# Nanobody mutations at the surface of an ester cyclase

Target, an ester cyclase from the Terrabacteria group (possibly a single domain of it): MIASADVSVVRQMIERAFNAGDLSAVDELLSPEAVDHQEQPGVNFPAHLKGVISMLRAAFPDLHFEIQHLMADGEIVAMNSVMTGTHLGPMRDLPATGRPVQVRHMHFVRVVEGRGTELWHLWDTPGLMRQLTAPAPV

Starting nanobody: DVQLVESGGGLVQPGGSLRLSCAASESYIKGEVMAWYRQGPGEQRELVAVISDEGKALYADSVKGRFTISRDNAKNMVYLLMSNLRPEDTAVYYCNRWMGQPWGQGTQVTVSS

Folding the sequences together gives this model.
Amino acid sequence: MIASADVSVVRQMIERAFNAGDLSAVDELLSPEAVDHQEQPGVNFPAHLKGVISMLRAAFPDLHFEIQHLMADGEIVAMNSVMTGTHLGPMRDLPATGRPVQVRHMHFVRVVEGRGTELWHLWDTPGLMRQLTAPAPV
Amino acid sequence: DVQLVESGGGLVQPGGSLRLSCAASESYIKGEVMAWYRQGPGEQRELVAVISDEGKALYADSVKGRFTISRDNAKNMVYLLMSNLRPEDTAVYYCNRWMGQPWGQGTQVTVSS
């Protein structure tokens, strides 16, 4: 399997920013004008993404994204990943539940000249909620 | 595109109760985790409560024991029953998907004597 340079941009975002907490990678790997299509127009996506990463790492100190599939077609990089962690810190206003989580994510990223410019994404927030509210094992 | 309509706000005395309603299209709400948020004067928006499609709920500590989030999937409705209201609960209340966009107009709750 031959990975393109565009695939490397998305892989580095996962490994450096999400898994290792190096938020400077966000500024390196995204265009300053990058857009998240799941956010309101005008949101500064690089700044917003750093905030999301910080929130996830605070809520799940053992946060880890494991890439399942990673491929490119033209300028679009597609990735499926699984987020794991233990909910040991506050998730914004929600207090820690102590529950482990395993949450599937899907990302499509347009990469132009070695930088991400657009993001489309979904993640399994219903599954996350079910895991956070699951009854304790007997 | 998608519309969420919050309603049920108003002026209430401390210790009083209100029930907020959120109506949404089936395509927006079905299967989704839904939430109530609030924003007080000059404050940042905060999460109040979340509810899964199956009816399981989590609450912010500031409202736990006083507020109840519920939903009626047949009617595509989400509710927030607020009891024992305090002046600090004064805010515009918003309904949306958990971590989702966009925001509706909200509904004003004012708690004052």

The site combines helical target residues, including P126, L128, M129, R130 and T133, with loops at Q38–Q40 and M91–P95. Binder residues V33, V50, L58 and W98 surround target M129, while binder M99 lies against target M91 and W123. The polar contacts include a salt bridge from binder E54 to target R130 and hydrogen bonds from binder Q101 to target E39 and from the binder's L47 backbone to target D93.

All structures and binding effects here are computed, and none was measured. Residues are numbered sequentially along each chain, not by an antibody scheme. Mutations are always in the binder, and each design is built on and compared with the best design so far, initially the starting nanobody.

## The hydrophobic patch around target M129

The design with V33I, A57I and W98K is predicted to bind far more weakly. It has no reliable pose, so its new contacts are unknown. W98 originally rests against target M91, L128 and M129, and a charged lysine is plausibly a poor substitute there, although the other mutations may contribute.

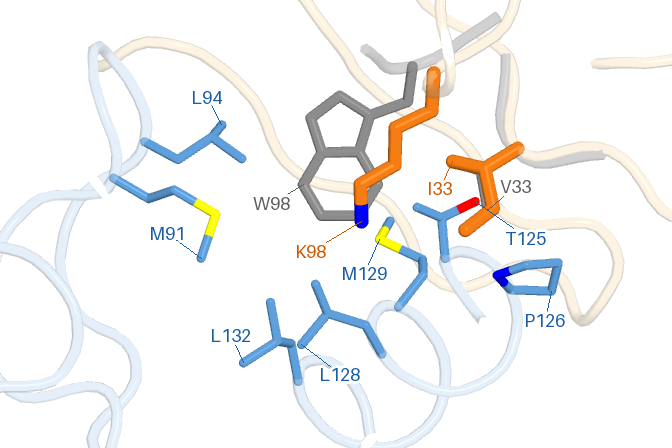
W98K and V33I, laid onto the earlier pose near target M91, L128 and M129, with old side chains gray, new ones orange and target residues blue. Each close-up shows one of several predicted models, with close polar atoms joined by dashes; the text goes by what most predictions agree on, which may be fewer bonds.

Combining V33I, S52G and A57Y also has a strongly negative predicted effect. The binder shifts, position 33 trades target P126 for T125, and the L47 backbone loses its hydrogen bond to target D93. G52 and Y57 only graze the target, apparently offering little in return.

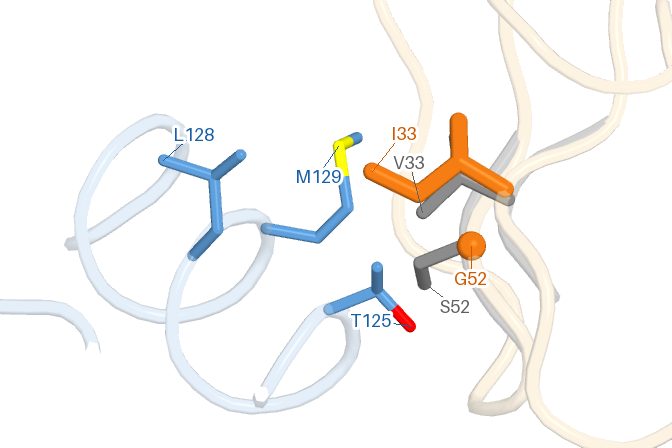
V33I and S52G near target T125, L128 and M129, with the old binder laid onto the new pose.

With V33I, M99H and Q101G, predicted binding is sharply reduced and the pose is uncertain. Glycine cannot make the side-chain contacts of Q101 with target E39, and histidine is more polar than the methionine beside target M91 and W123. Every design so far includes V33I, but none isolates it.

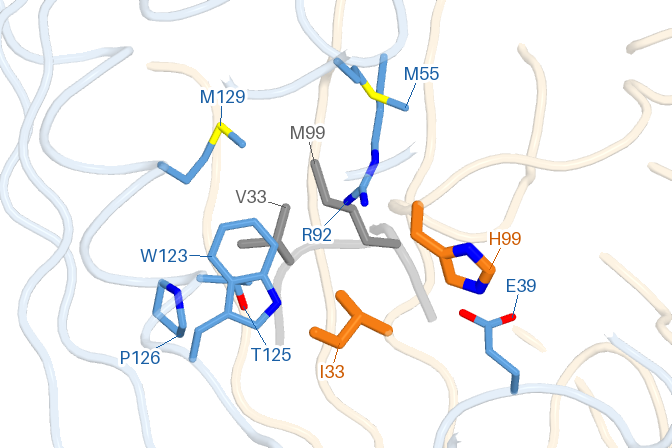
M99H and V33I among target M55, R92, W123, P126 and M129.

V50T, S52A and L58T together score far below the starting nanobody. No dependable pose emerges. V50 and L58 both cover target M129, and L58 also reaches target L94 and T133, so the threonines may make a greasy patch too polar.

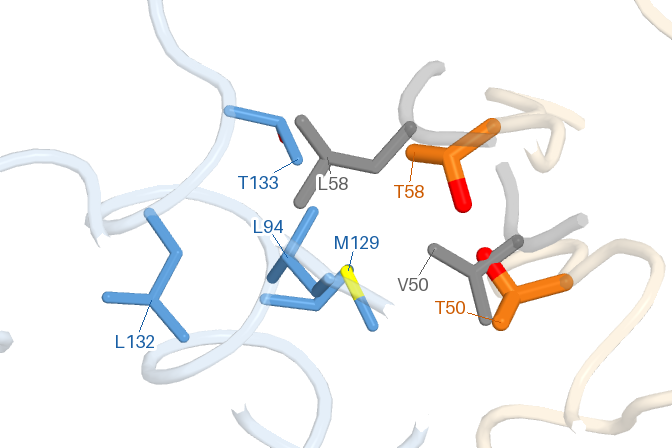
L58T and V50T beside target L94, M129, L132 and T133.

## The flanking loops and target R130

The pair Y59R and P102L is predicted to bind more weakly. Arginine, like tyrosine, merely brushes target L94 and P95, while L102 sits more closely against target Q40 than proline does. These contacts do not explain the decline.

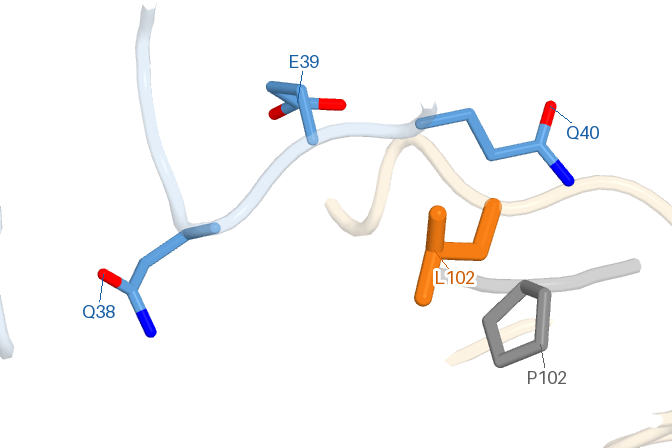
P102L next to target Q38, E39 and Q40.

K56M with Q101K is predicted to be highly damaging. The complex cannot be modelled with confidence. In the starting pose, K56 leans on target T133 and Q101 hydrogen-bonds to target E39. Lysine might seem a natural partner for that glutamate, but any benefit is not evident in this pair.

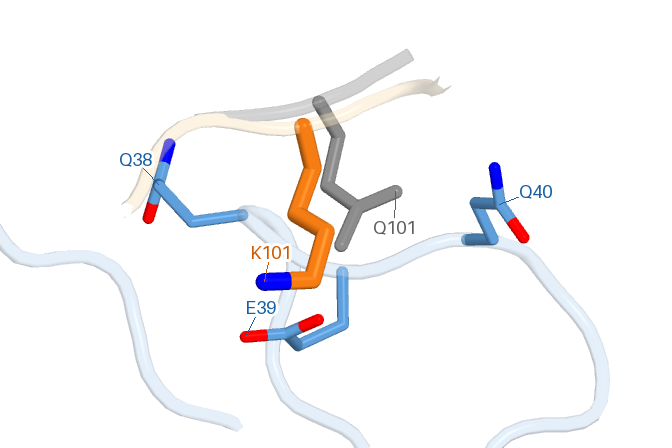
Q101K beside target Q38, E39 and Q40.

For S52T, L58V and M99L, the predicted effect is strongly negative. In a shifted pose, L99 adds target M55 and R92 to its neighbours, binder D53 pairs with target R130, and Q101 hydrogen-bonds to target H48. The shorter V58, however, loses target M129 and scarcely reaches L94 and T133, which may outweigh those gains.

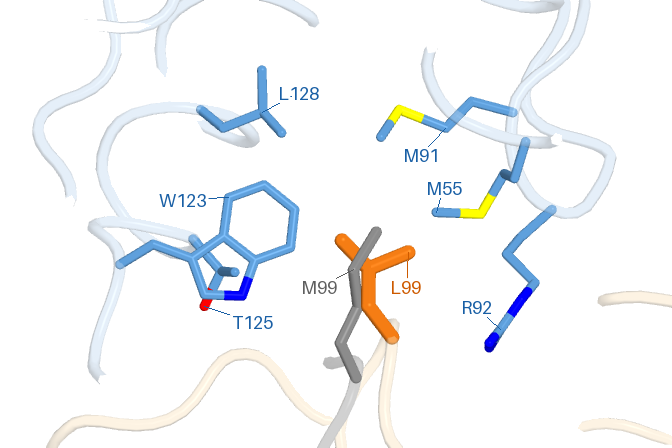
M99L among target M55, M91, R92 and W123.

A design carrying S52N, E54Q and K56G scores below the best design so far. N52 gains a hydrogen bond to target T133, and binder D53 takes over the salt bridge to target R130 that neutral Q54 cannot form. Meanwhile, G56 nearly leaves T133 and binder L58 comes away from target M129. The new polar contacts seem not to repay the lost packing.

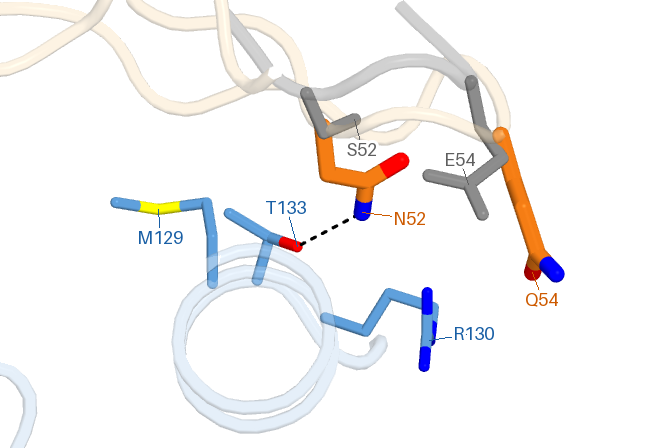
S52N and E54Q facing target M129, R130 and T133.

## The CDR2 face

Predicted binding falls steeply with I51W, E54V and L58V. The pose is unresolved. The mutations remove the acid facing target R130, shorten the leucine over target M129 and put a bulky ring at a position that hardly meets the target, and any of these could be responsible.

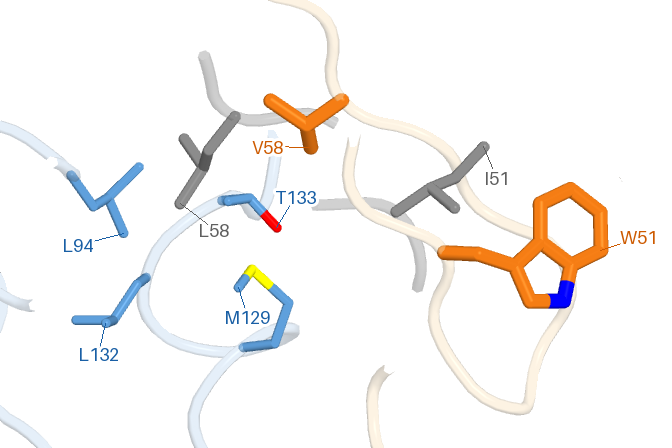
L58V and I51W near target L94, M129, L132 and T133.

V33W, S52M and A57Y yield a design predicted to bind much more weakly. Its placement on the target is uncertain. All three side chains grow near target M129, so crowding is possible, particularly where the compact V33 already meets target P126.

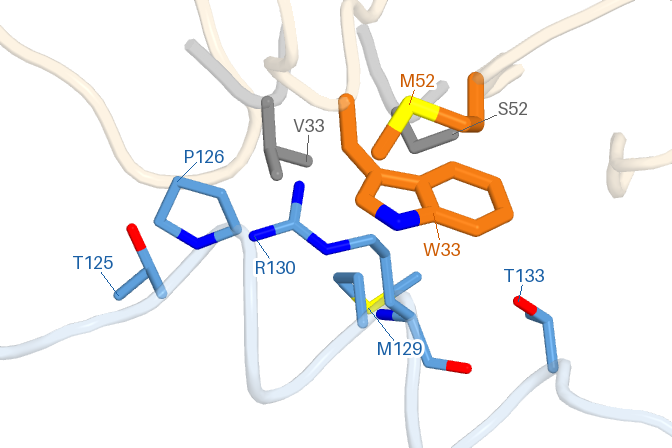
V33W and S52M by target T125, P126, M129 and R130.

The predicted effect of I51P with L58S is also large and negative. There is no trustworthy pose to inspect. Serine is too small and polar to reproduce leucine's packing on target L94 and M129, and proline may distort the strand leading into CDR2.

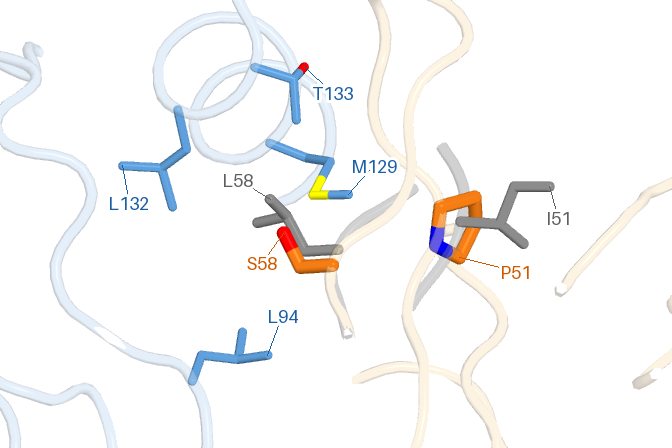
L58S and I51P, laid onto the earlier pose near target L94, M129 and T133.

Together, V50Y, E54L and Y59R score well below the best design so far, by a wide margin. The binder finds no convincing placement. Tyrosine may not fit where V50 meets target M129, and leucine cannot form a salt bridge with target R130.

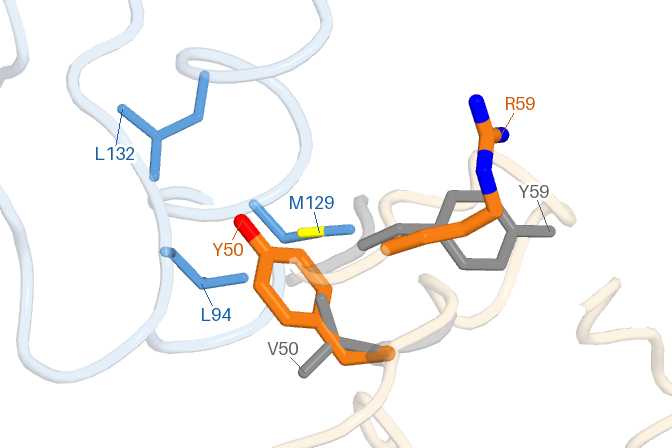
V50Y and Y59R, laid onto the earlier pose near target L94, M129 and L132.

## CDR2 and CDR3 together

S52F, L58G and Q101L are jointly predicted to be very damaging. The pose shifts, with F52 against target P126, M129 and R130, L101 against target R92, and binder R97 pairing with target E39. G58 makes no lasting contact, V33 leaves target M129 and K56 leaves target T133. The new contacts apparently cannot replace the original arrangement.

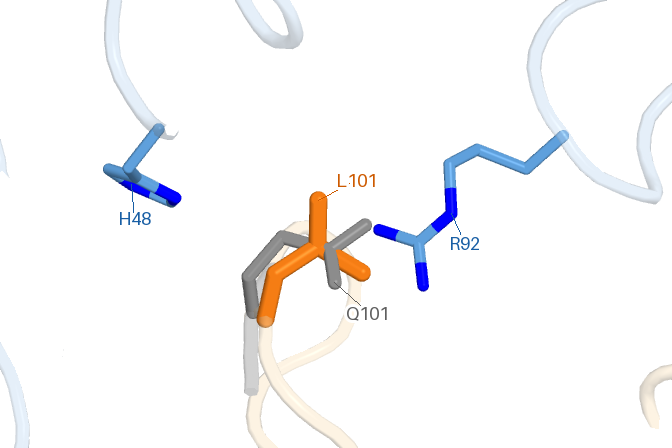
Q101L with target H48 and R92, the old binder laid onto the new pose.

Introducing E54A, L58M and M99R greatly reduces predicted binding. No reliable pose results. Alanine removes the charge that pairs with target R130, and arginine brings a charge toward the hydrophobic target M91 and W123. The effect of the milder L58M cannot be separated from these.

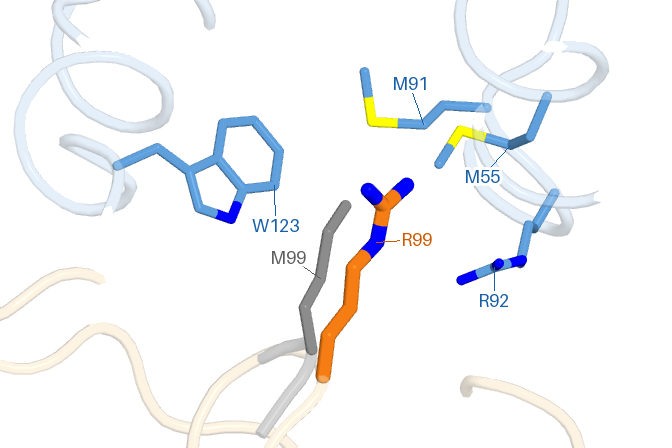
M99R, laid onto the earlier pose among target M55, M91, R92 and W123.

The design with K56R and G100L is predicted to bind more tightly and becomes the best design so far. R56 keeps the contact with target T133 and extends to P135, while L100 lightly touches target Q38, where glycine had no steady contact. The salt bridge to target R130 passes from binder E54 to D53. Arginine's longer reach may help, but neither mutation is tested alone.

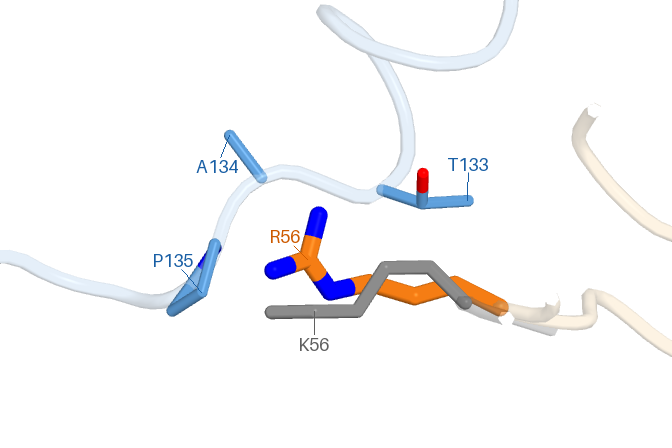
K56R alongside target T133, A134 and P135.

Adding A57T, W98F and Q101E to that design improves predicted binding, and all three are kept. Q101 had only faint contact with target E39 in the parent, whereas E101 makes a backbone hydrogen bond with it and also hydrogen-bonds to target H48. F98 retains target M91 but gives up T125, L128 and M129, and T57 remains marginal. Elsewhere, V33 gains target T125, L47 gains target R92, E54 takes back the salt bridge from D53, and R56 loses target P135. The H48 bond and a reseating around the smaller ring are plausible, unseparated causes.

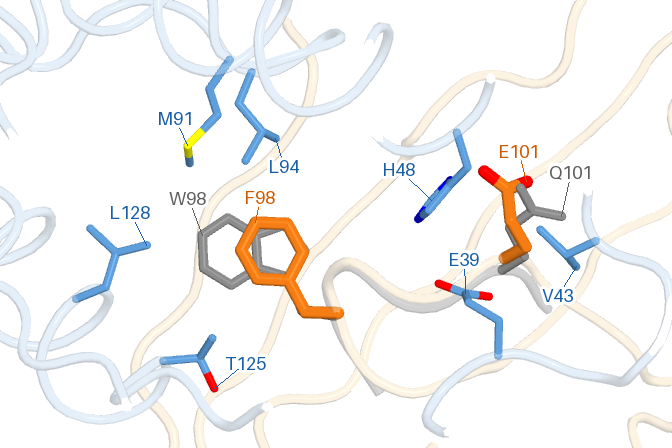
W98F and Q101E with target E39, H48, M91 and L128.

## The resulting complex

The best design overall carries K56R, A57T, W98F, G100L and Q101E. It scores far above the starting nanobody, and its interface is modelled with confidence.

Final sequence: DVQLVESGGGLVQPGGSLRLSCAASESYIKGEVMAWYRQGPGEQRELVAVISDEGRTLYADSVKGRFTISRDNAKNMVYLLMSNLRPEDTAVYYCNRFMLEPWGQGTQVTVSS

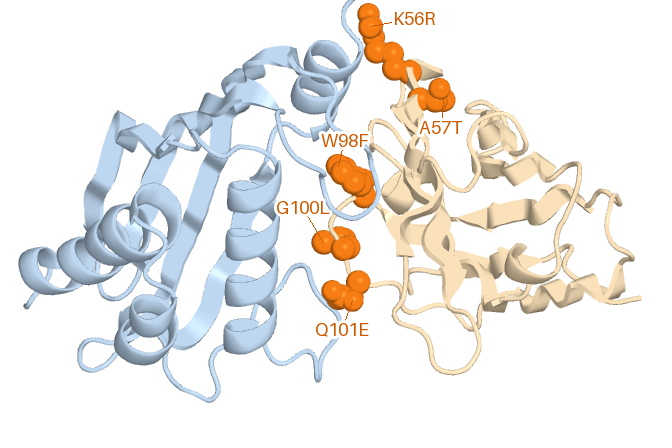
The whole final complex, with the target pale blue, the binder pale orange and the side chains that differ from the start as orange spheres.

## What the target wants

The predictions favor a hydrophobic core of binder V33, V50 and L58 around target M129, with L47, V50 and L58 also covering target L94. Every design that alters position 33, 50 or 58 scores far lower, even with conservative replacements. Since mutations always come in groups, these preferences are inferences.

In CDR3, the predictions favor an aromatic residue at 98 against target M91, where phenylalanine suffices, and retention of methionine at 99 near target M55. At the rim, they favor an acid at 54 facing target R130, arginine at 56 against target T133 and glutamate at 101 beside target H48. The L47 backbone hydrogen bond to target D93 also persists in the best design.

The changes to avoid, on these predictions, are positive charges at 98, 99 or 101, smaller or polar side chains at 58, bulky rings at 33 or 50, and new peripheral contacts gained at the expense of packing on target M129 from binder L58.